Interface edits in a nanobody against a bacterial four helix bundle protein

The nanobody covered a mostly helical surface of its target, a bacterial four helix bundle protein, where a strip rich in charged side chains lay beside exposed valine, isoleucine and tyrosine. All structures and binding effects were computed by a model, not measured.

Target sequence: MKIQSHRDLNVWQESMDLVEKVYLIVKNFPKEELYGLTSQIKRSAISVPSNIAEGAGRKSNLEWMRFLYISLGSLSELETQLELGVRLKFMDDEVILFEQIKYIRNMLSRLIESLNRKND

Starting nanobody: QLQLVESGGGLVQAGGSLRLSCTASGRLFDGGWFRQGPGKEREFVALIFPRNGNAYYADSVKGRFTISRDNAKNTLYLQMNSLKSEDTAVYYCAAEYRDDDNSPTKIYWGKGTRVTVSS

This is the structural model for those sequences.
Amino acid sequence: MKIQSHRDLNVWQESMDLVEKVYLIVKNFPKEELYGLTSQIKRSAISVPSNIAEGAGRKSNLEWMRFLYISLGSLSELETQLELGVRLKFMDDEVILFEQIKYIRNMLSRLIESLNRKND
Amino acid sequence: QLQLVESGGGLVQAGGSLRLSCTASGRLFDGGWFRQGPGKEREFVALIFPRNGNAYYADSVKGRFTISRDNAKNTLYLQMNSLKSEDTAVYYCAAEYRDDDNSPTKIYWGKGTRVTVSS
Repeated sequence: MKIQSHRDLNVWQESMDLVEKVYLIVKNFPKEELYGLTSQIKRSAISVPSNIAEGAGRKSNLEWMRFLYISLGSLSELETQLELGVRLKFMDDEVILFEQIKYIRNMLSRLIESLNRKND
Repeated sequence: QLQLVESGGGLVQAGGSLRLSCTASGRLFDGGWFRQGPGKEREFVALIFPRNGNAYYADSVKGRFTISRDNAKNTLYLQMNSLKSEDTAVYYCAAEYRDDDNSPTKIYWGKGTRVTVSS
């Protein structure tokens, strides 16, 4: 039995932990946001590790980079939505959470750059 | 609820080293270090992630500082080597804590410990 293991990727593991934190944070958002900002934040958060895993299952470096770019975009969307949550007073300024997002972004960017160099 | 006590700050010459400690009053301890220099805003220094022990550093300290954790002592460490005058700041320990699996994480801060790097 052969298993393609995105689970060994540090960036995937950290992104999964991020989703768990985000789900707990939005529990305290106003109920009127359930299908608004709360829903958008959850979707963006899930998309990050989901696209990392999808890309890791592909054999092509070009396809892998494509999914990593999708994850990077979703991470930026999530960051913006969480900043809105802070500005709207739905959540506290979670400085450790935002630094974790920067860490994940750096890991994604470095992986993309590494794959791009190998295509040369 | 969670209390954080920093120690290990002091006066040191440029090029020197210091080790900061942050002891938590409770168990589950996810954390990092931030600092605030004279006339500056508080800035990120380092984080350690408890699940896998990975660390993340600000560019200004990468290669010089090392964050580590002793779970048995509920203590977070920052080893600071090759210190520069621009490292002069009050260093704050920060940690995430949840009362239970269904509670949101909250951030707790220590009082800070002063580090002065002289030329």

Numbering is sequential along each chain, with no antibody scheme. Each mutant was made from and compared with the reference, the best design up to that point.

1. F49Y with I107V was predicted to be severely damaging. In the reference, binder Phe49 lay against target Glu14, Gln100 and Tyr103, and binder Ile107 against target Glu94 and Ile96. The mutant could not be placed reliably. The added hydroxyl may have crowded one site, or the shorter valine loosened the other.

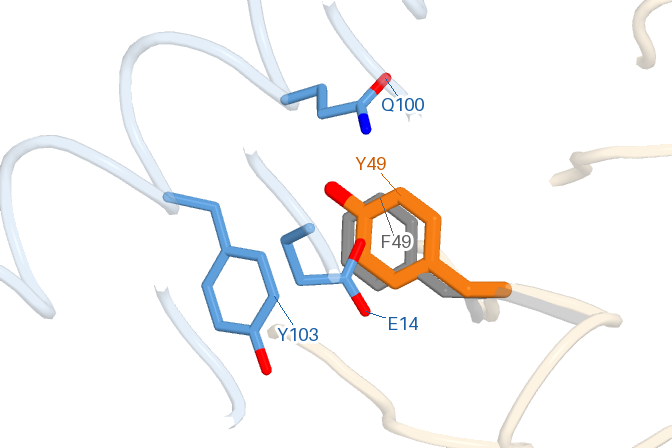
F49Y beside target Glu14, Gln100 and Tyr103, with the old side chain gray, the new one orange and target residues blue. Throughout, dashed lines are the polar contacts of just the one model drawn; the text counts only contacts that most of the models share.

2. N52T with S103T left predicted affinity about unchanged, and the reference stayed. Binder Thr52 preserved the hydrogen bond to target Glu14 and added packing against it and Gln13, while binder position 103 still only grazed target Leu24. Binder Asp30 now lay near the like-charged target Asp17, possibly offsetting the extra packing.

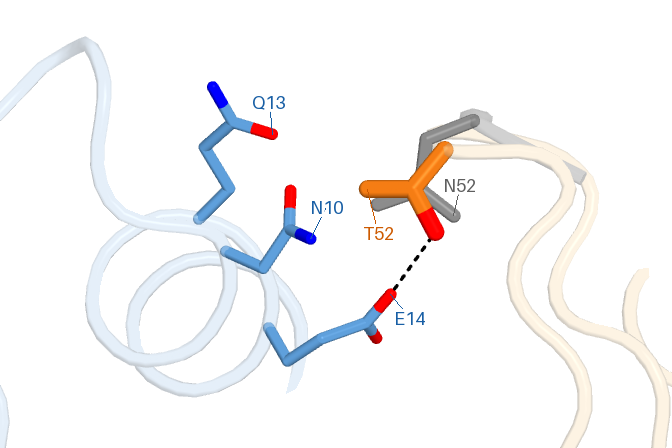
N52T with target Asn10, Gln13 and Glu14.

3. A94I with E96W was far inferior by the score. Binder Glu96 had formed a salt bridge with target Lys21 and rested on target Ile96, which binder Ala94 scarcely reached. No dependable complex emerged; the lost charge pair and the added bulk were both plausible causes.

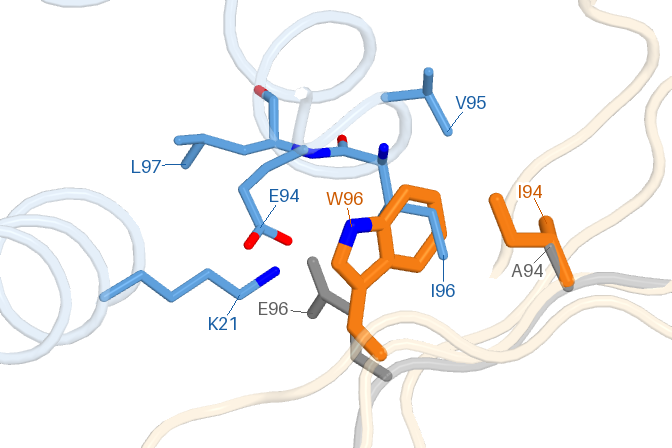
E96W and A94I laid onto the earlier pose, with target Lys21, Glu94 and Ile96.

4. Predicted affinity was much lower for F49H with S103L. The binding geometry became uncertain. Because binder Ser103 had been marginal to the interface, suspicion fell on the smaller, more polar ring at position 49, although the edits were not separated.

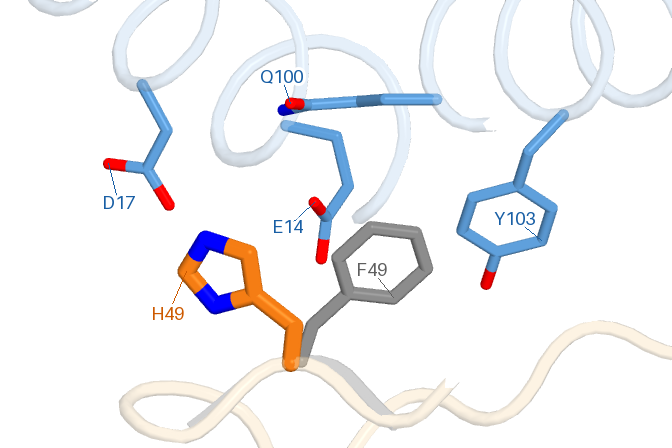
F49H laid onto the earlier pose, with target Glu14, Asp17, Gln100 and Tyr103.

5. N54D with Y56I was predicted to be highly damaging. Binder Tyr56 had packed against target Lys102 and Tyr103 and hydrogen-bonded to Asn106, whereas isoleucine offers neither ring nor hydroxyl. Binder Asp54 also put a negative charge near target Glu14. Without a reliable pose, both explanations remained tentative.

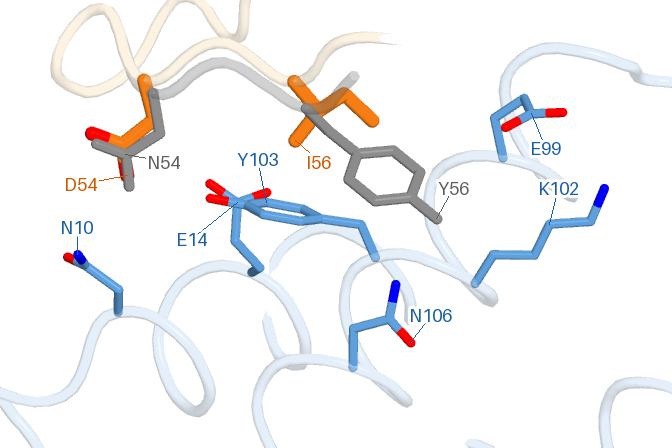
Y56I and N54D with target Glu14, Lys102, Tyr103 and Asn106.

6. Combining F49Y and Y56H gave far lower predicted affinity. Both binder rings that contacted target Tyr103 were altered, and the model found no convincing arrangement. Disturbed packing around that tyrosine was one possible reason.

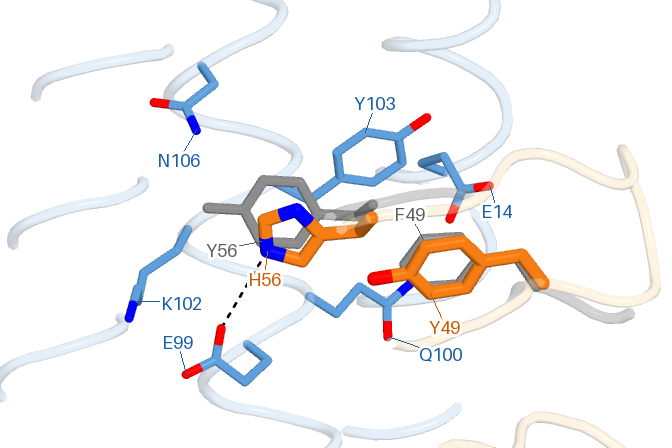
F49Y and Y56H with target Glu14, Gln100, Lys102 and Tyr103.

7. F49L with E96D was greatly inferior by the score. Leucine kept hydrophobicity and aspartate kept charge, yet no trustworthy pose resulted. This suggested that the binder needed the flat ring at 49, the longer reach toward target Lys21 at 96, or both.

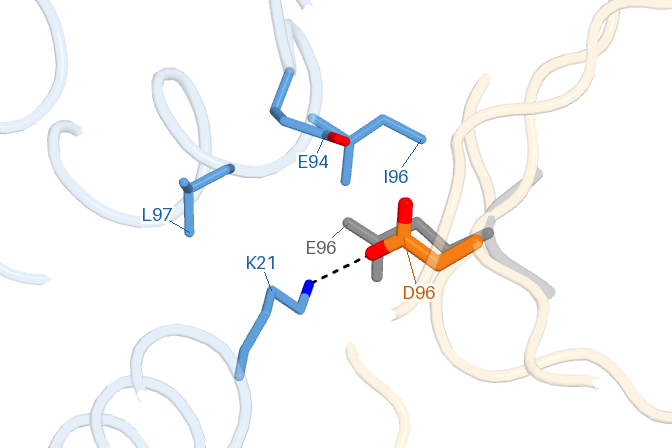
E96D with target Lys21, Glu94, Ile96 and Leu97.

8. F29H with N52T was predicted to be advantageous and became the reference. Binder Thr52 again packed against target Gln13 and Glu14 while keeping its hydrogen bond, and binder Asp30 again approached target Asp17. Binder Asn54 gained a hydrogen bond to target Glu14 and contact with Tyr103. Binder His29, like the phenylalanine before it, made no consistent contact, so any part it played in the difference from mutant 2 was probably indirect.

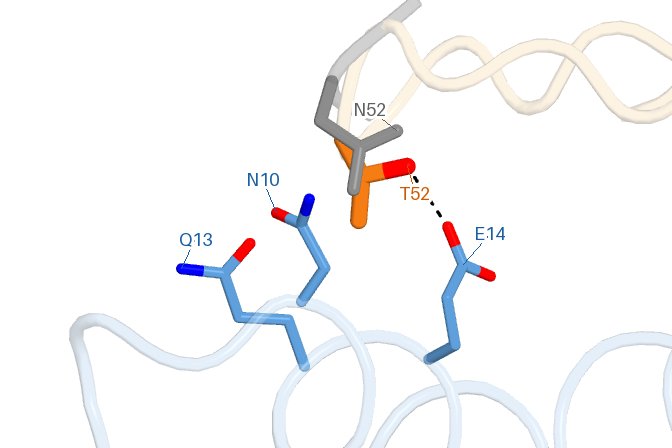
N52T beside target Asn10, Gln13 and Glu14.

9. With T105Y, predicted affinity was much higher, and the edit was carried forward. Binder Thr105 had only brushed target Glu94, but the tyrosine lay against target Lys21, whose long, positively charged side chain suits an aromatic face. Elsewhere, binder His29 gained a hydrogen bond to target Asp17, and binder Arg51 a salt bridge to target Glu14. These gains apparently outweighed the loss of binder Asn54's new contacts and of binder Arg98's packing with target Leu24.

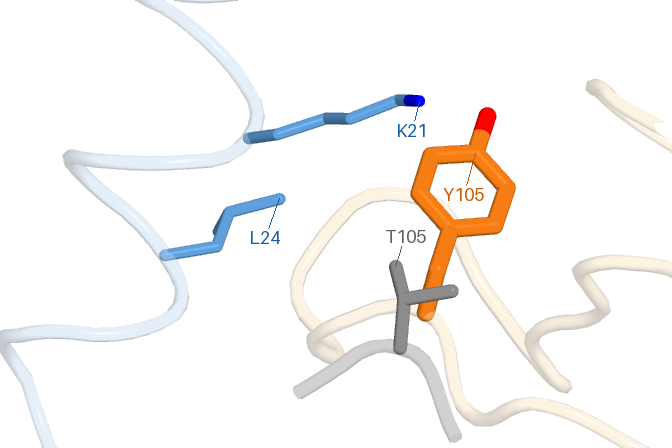
T105Y with target Lys21 and Leu24.

10. E96Q was inferior by the score and was not kept. The binder's glutamine still touched target Ile96, but its link to target Lys21 was a hydrogen bond instead of a salt bridge. Binder Arg51 also lost contact with target Glu14. Since glutamine and glutamate are similar in size, the result pointed to the value of the negative charge.

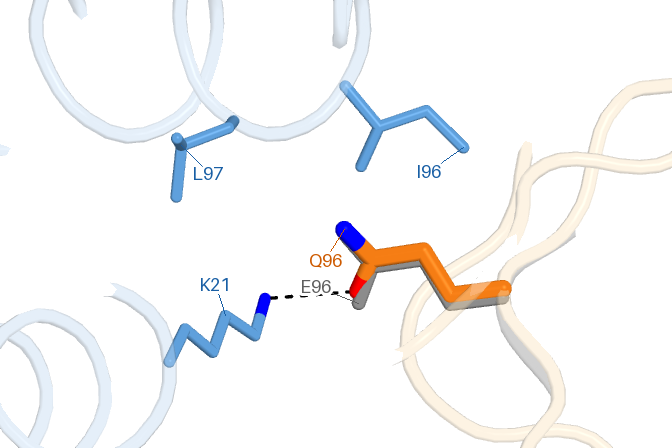
E96Q with target Lys21, Ile96 and Leu97.

11. R51A was predicted to be tolerated, without displacing the reference. Binder Arg51 had formed salt bridges with target Glu14 and Asp17 but sat close to the positive target Lys21. Alanine retained only packing against Asp17. Repulsion and the cost of shedding water may have cancelled what the bridges offered.

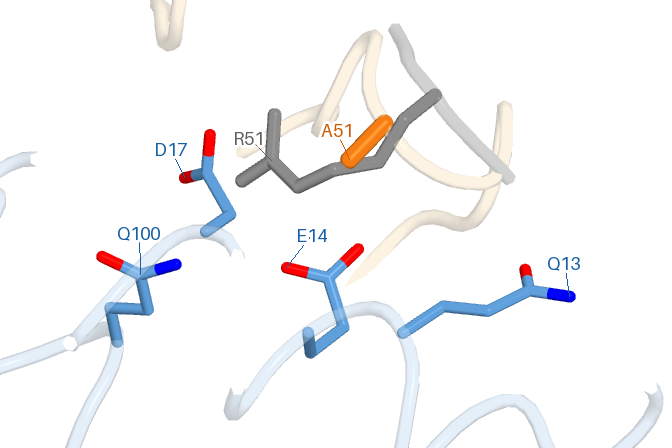
R51A with target Gln13, Glu14, Asp17 and Gln100.

12. R51V with Y56W was superior by the score and became the new reference. Binder Val51 rested against target Gln13 and Asp17, giving up both the salt bridges and the repulsion. Binder Trp56 kept the contacts with target Lys102 and Tyr103, added packing against Asn106 and hydrogen-bonded to Glu99. The neutral result for R51A hinted that the larger ring contributed, but neither edit was tested alone.

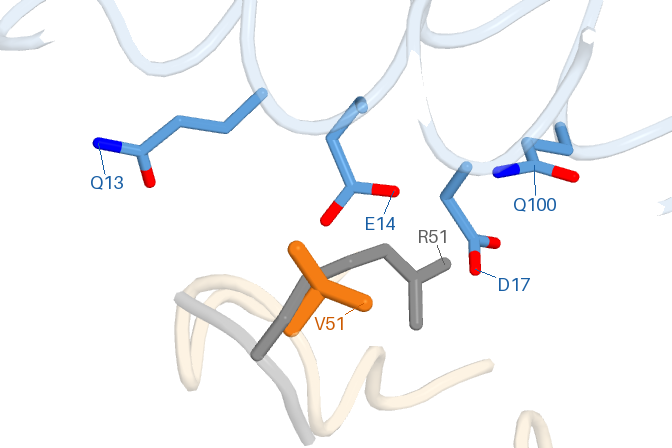
R51V with target Gln13, Glu14, Asp17 and Gln100.

13. Predicted affinity was lower after T52R with N102L. Binder Arg52 formed a salt bridge with target Glu14 but lacked threonine's contact with Asn10. Binder Val51 lost target Asp17, and binder Asn54 lost a hydrogen bond to target Tyr103. Binder position 102 stayed peripheral, so the long arginine may have unsettled its neighbours.

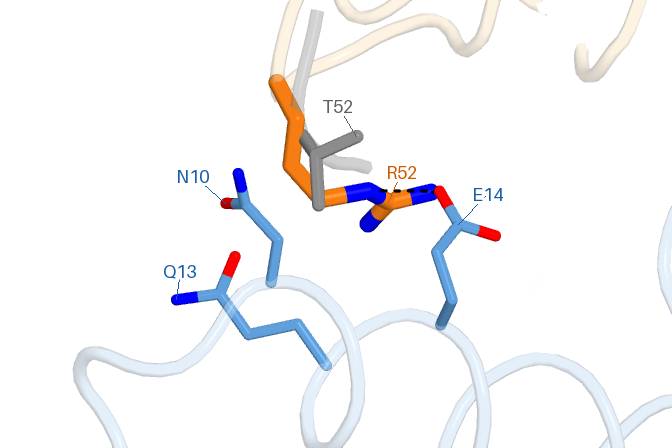
T52R with target Asn10, Gln13 and Glu14.

14. N102W with P104S was about level by the score and was not adopted. Binder Trp102 packed against target Lys21 and Leu24, where asparagine had made little contact, and binder Tyr105 gained target Ile25 and Glu94. However, binder Ser104 gave up proline's packing against target Leu24 and Ile25. Gains and losses appeared to balance.

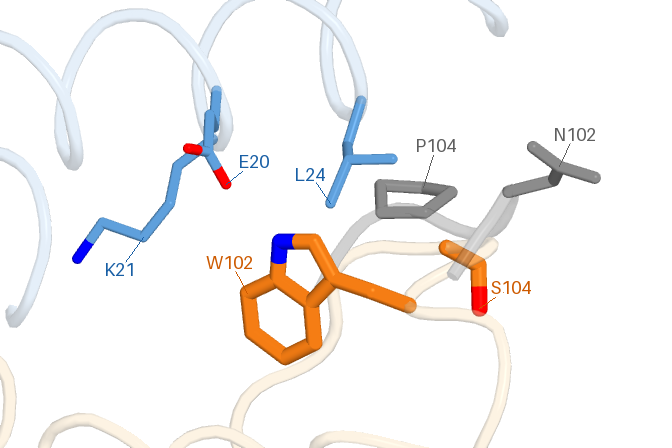
N102W and P104S, the old binder laid onto the new pose, with target Glu20, Lys21 and Leu24.

15. F49R was predicted to be very damaging. Binder Arg49 retained phenylalanine's three partners and added salt bridges to target Glu14 and Asp17, but brought positive charge near target Lys21. Binder Leu47, Thr52 and Glu96 each lost a packing contact. Enclosing a charge in place of the nonpolar ring probably cost more than the bridges returned.

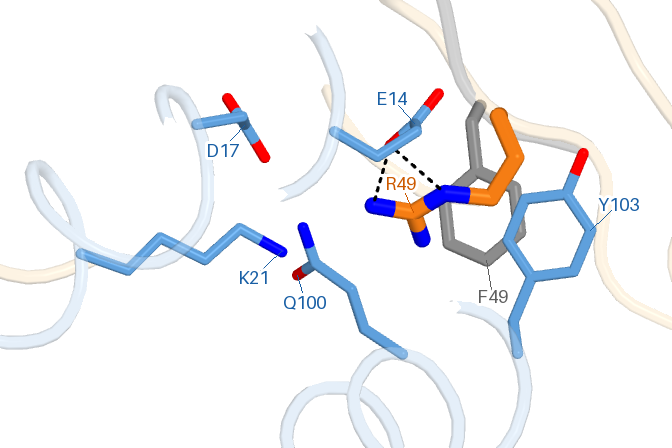
F49R with target Glu14, Asp17, Lys21, Gln100 and Tyr103.

16. S103R with Y105G gave sharply lower predicted affinity. Glycine removed the binder's ring from target Lys21, and neighbouring binder Pro104 lost target Ile25. Binder Arg103 found no stable partner. Together with mutant 9, this implicated the missing tyrosine, although a cost from arginine could not be excluded.

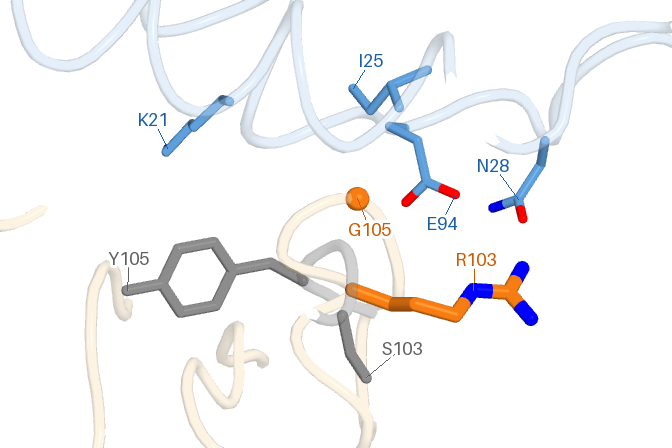
Y105G and S103R with target Lys21, Ile25, Asn28 and Glu94.

The best design was mutant 12, carrying F29H, R51V, N52T, Y56W and T105Y. Its predicted affinity was far higher than that of the starting nanobody, and its interface was modelled with confidence.

Final nanobody: QLQLVESGGGLVQAGGSLRLSCTASGRLHDGGWFRQGPGKEREFVALIFPVTGNAWYADSVKGRFTISRDNAKNTLYLQMNSLKSEDTAVYYCAAEYRDDDNSPYKIYWGKGTRVTVSS

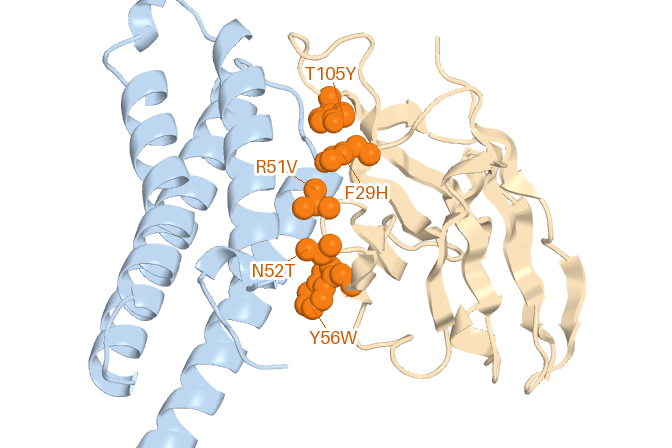
The final complex, with the target pale blue, the binder pale orange and side chains that differ from the start as orange spheres.

Against this target, the predictions favored engaging target Lys21 with both an aromatic ring at binder position 105 and a glutamate at 96. Around target Tyr103, they favored phenylalanine at binder position 49 and a large aromatic at 56. Compact, uncharged residues at binder positions 51 and 52 suited target Gln13, Glu14 and Asp17. Binder Phe34, Leu47, Ile107 and Trp109 covered the hydrophobic target Val95 and Ile96, and binder Pro104 met target Leu24 and Ile25, though none was edited alone. The predictions argued against replacing binder Phe49, neutralizing binder Glu96 or removing the ring at 105, and gave no support to using arginine merely to pair with the target's acidic residues.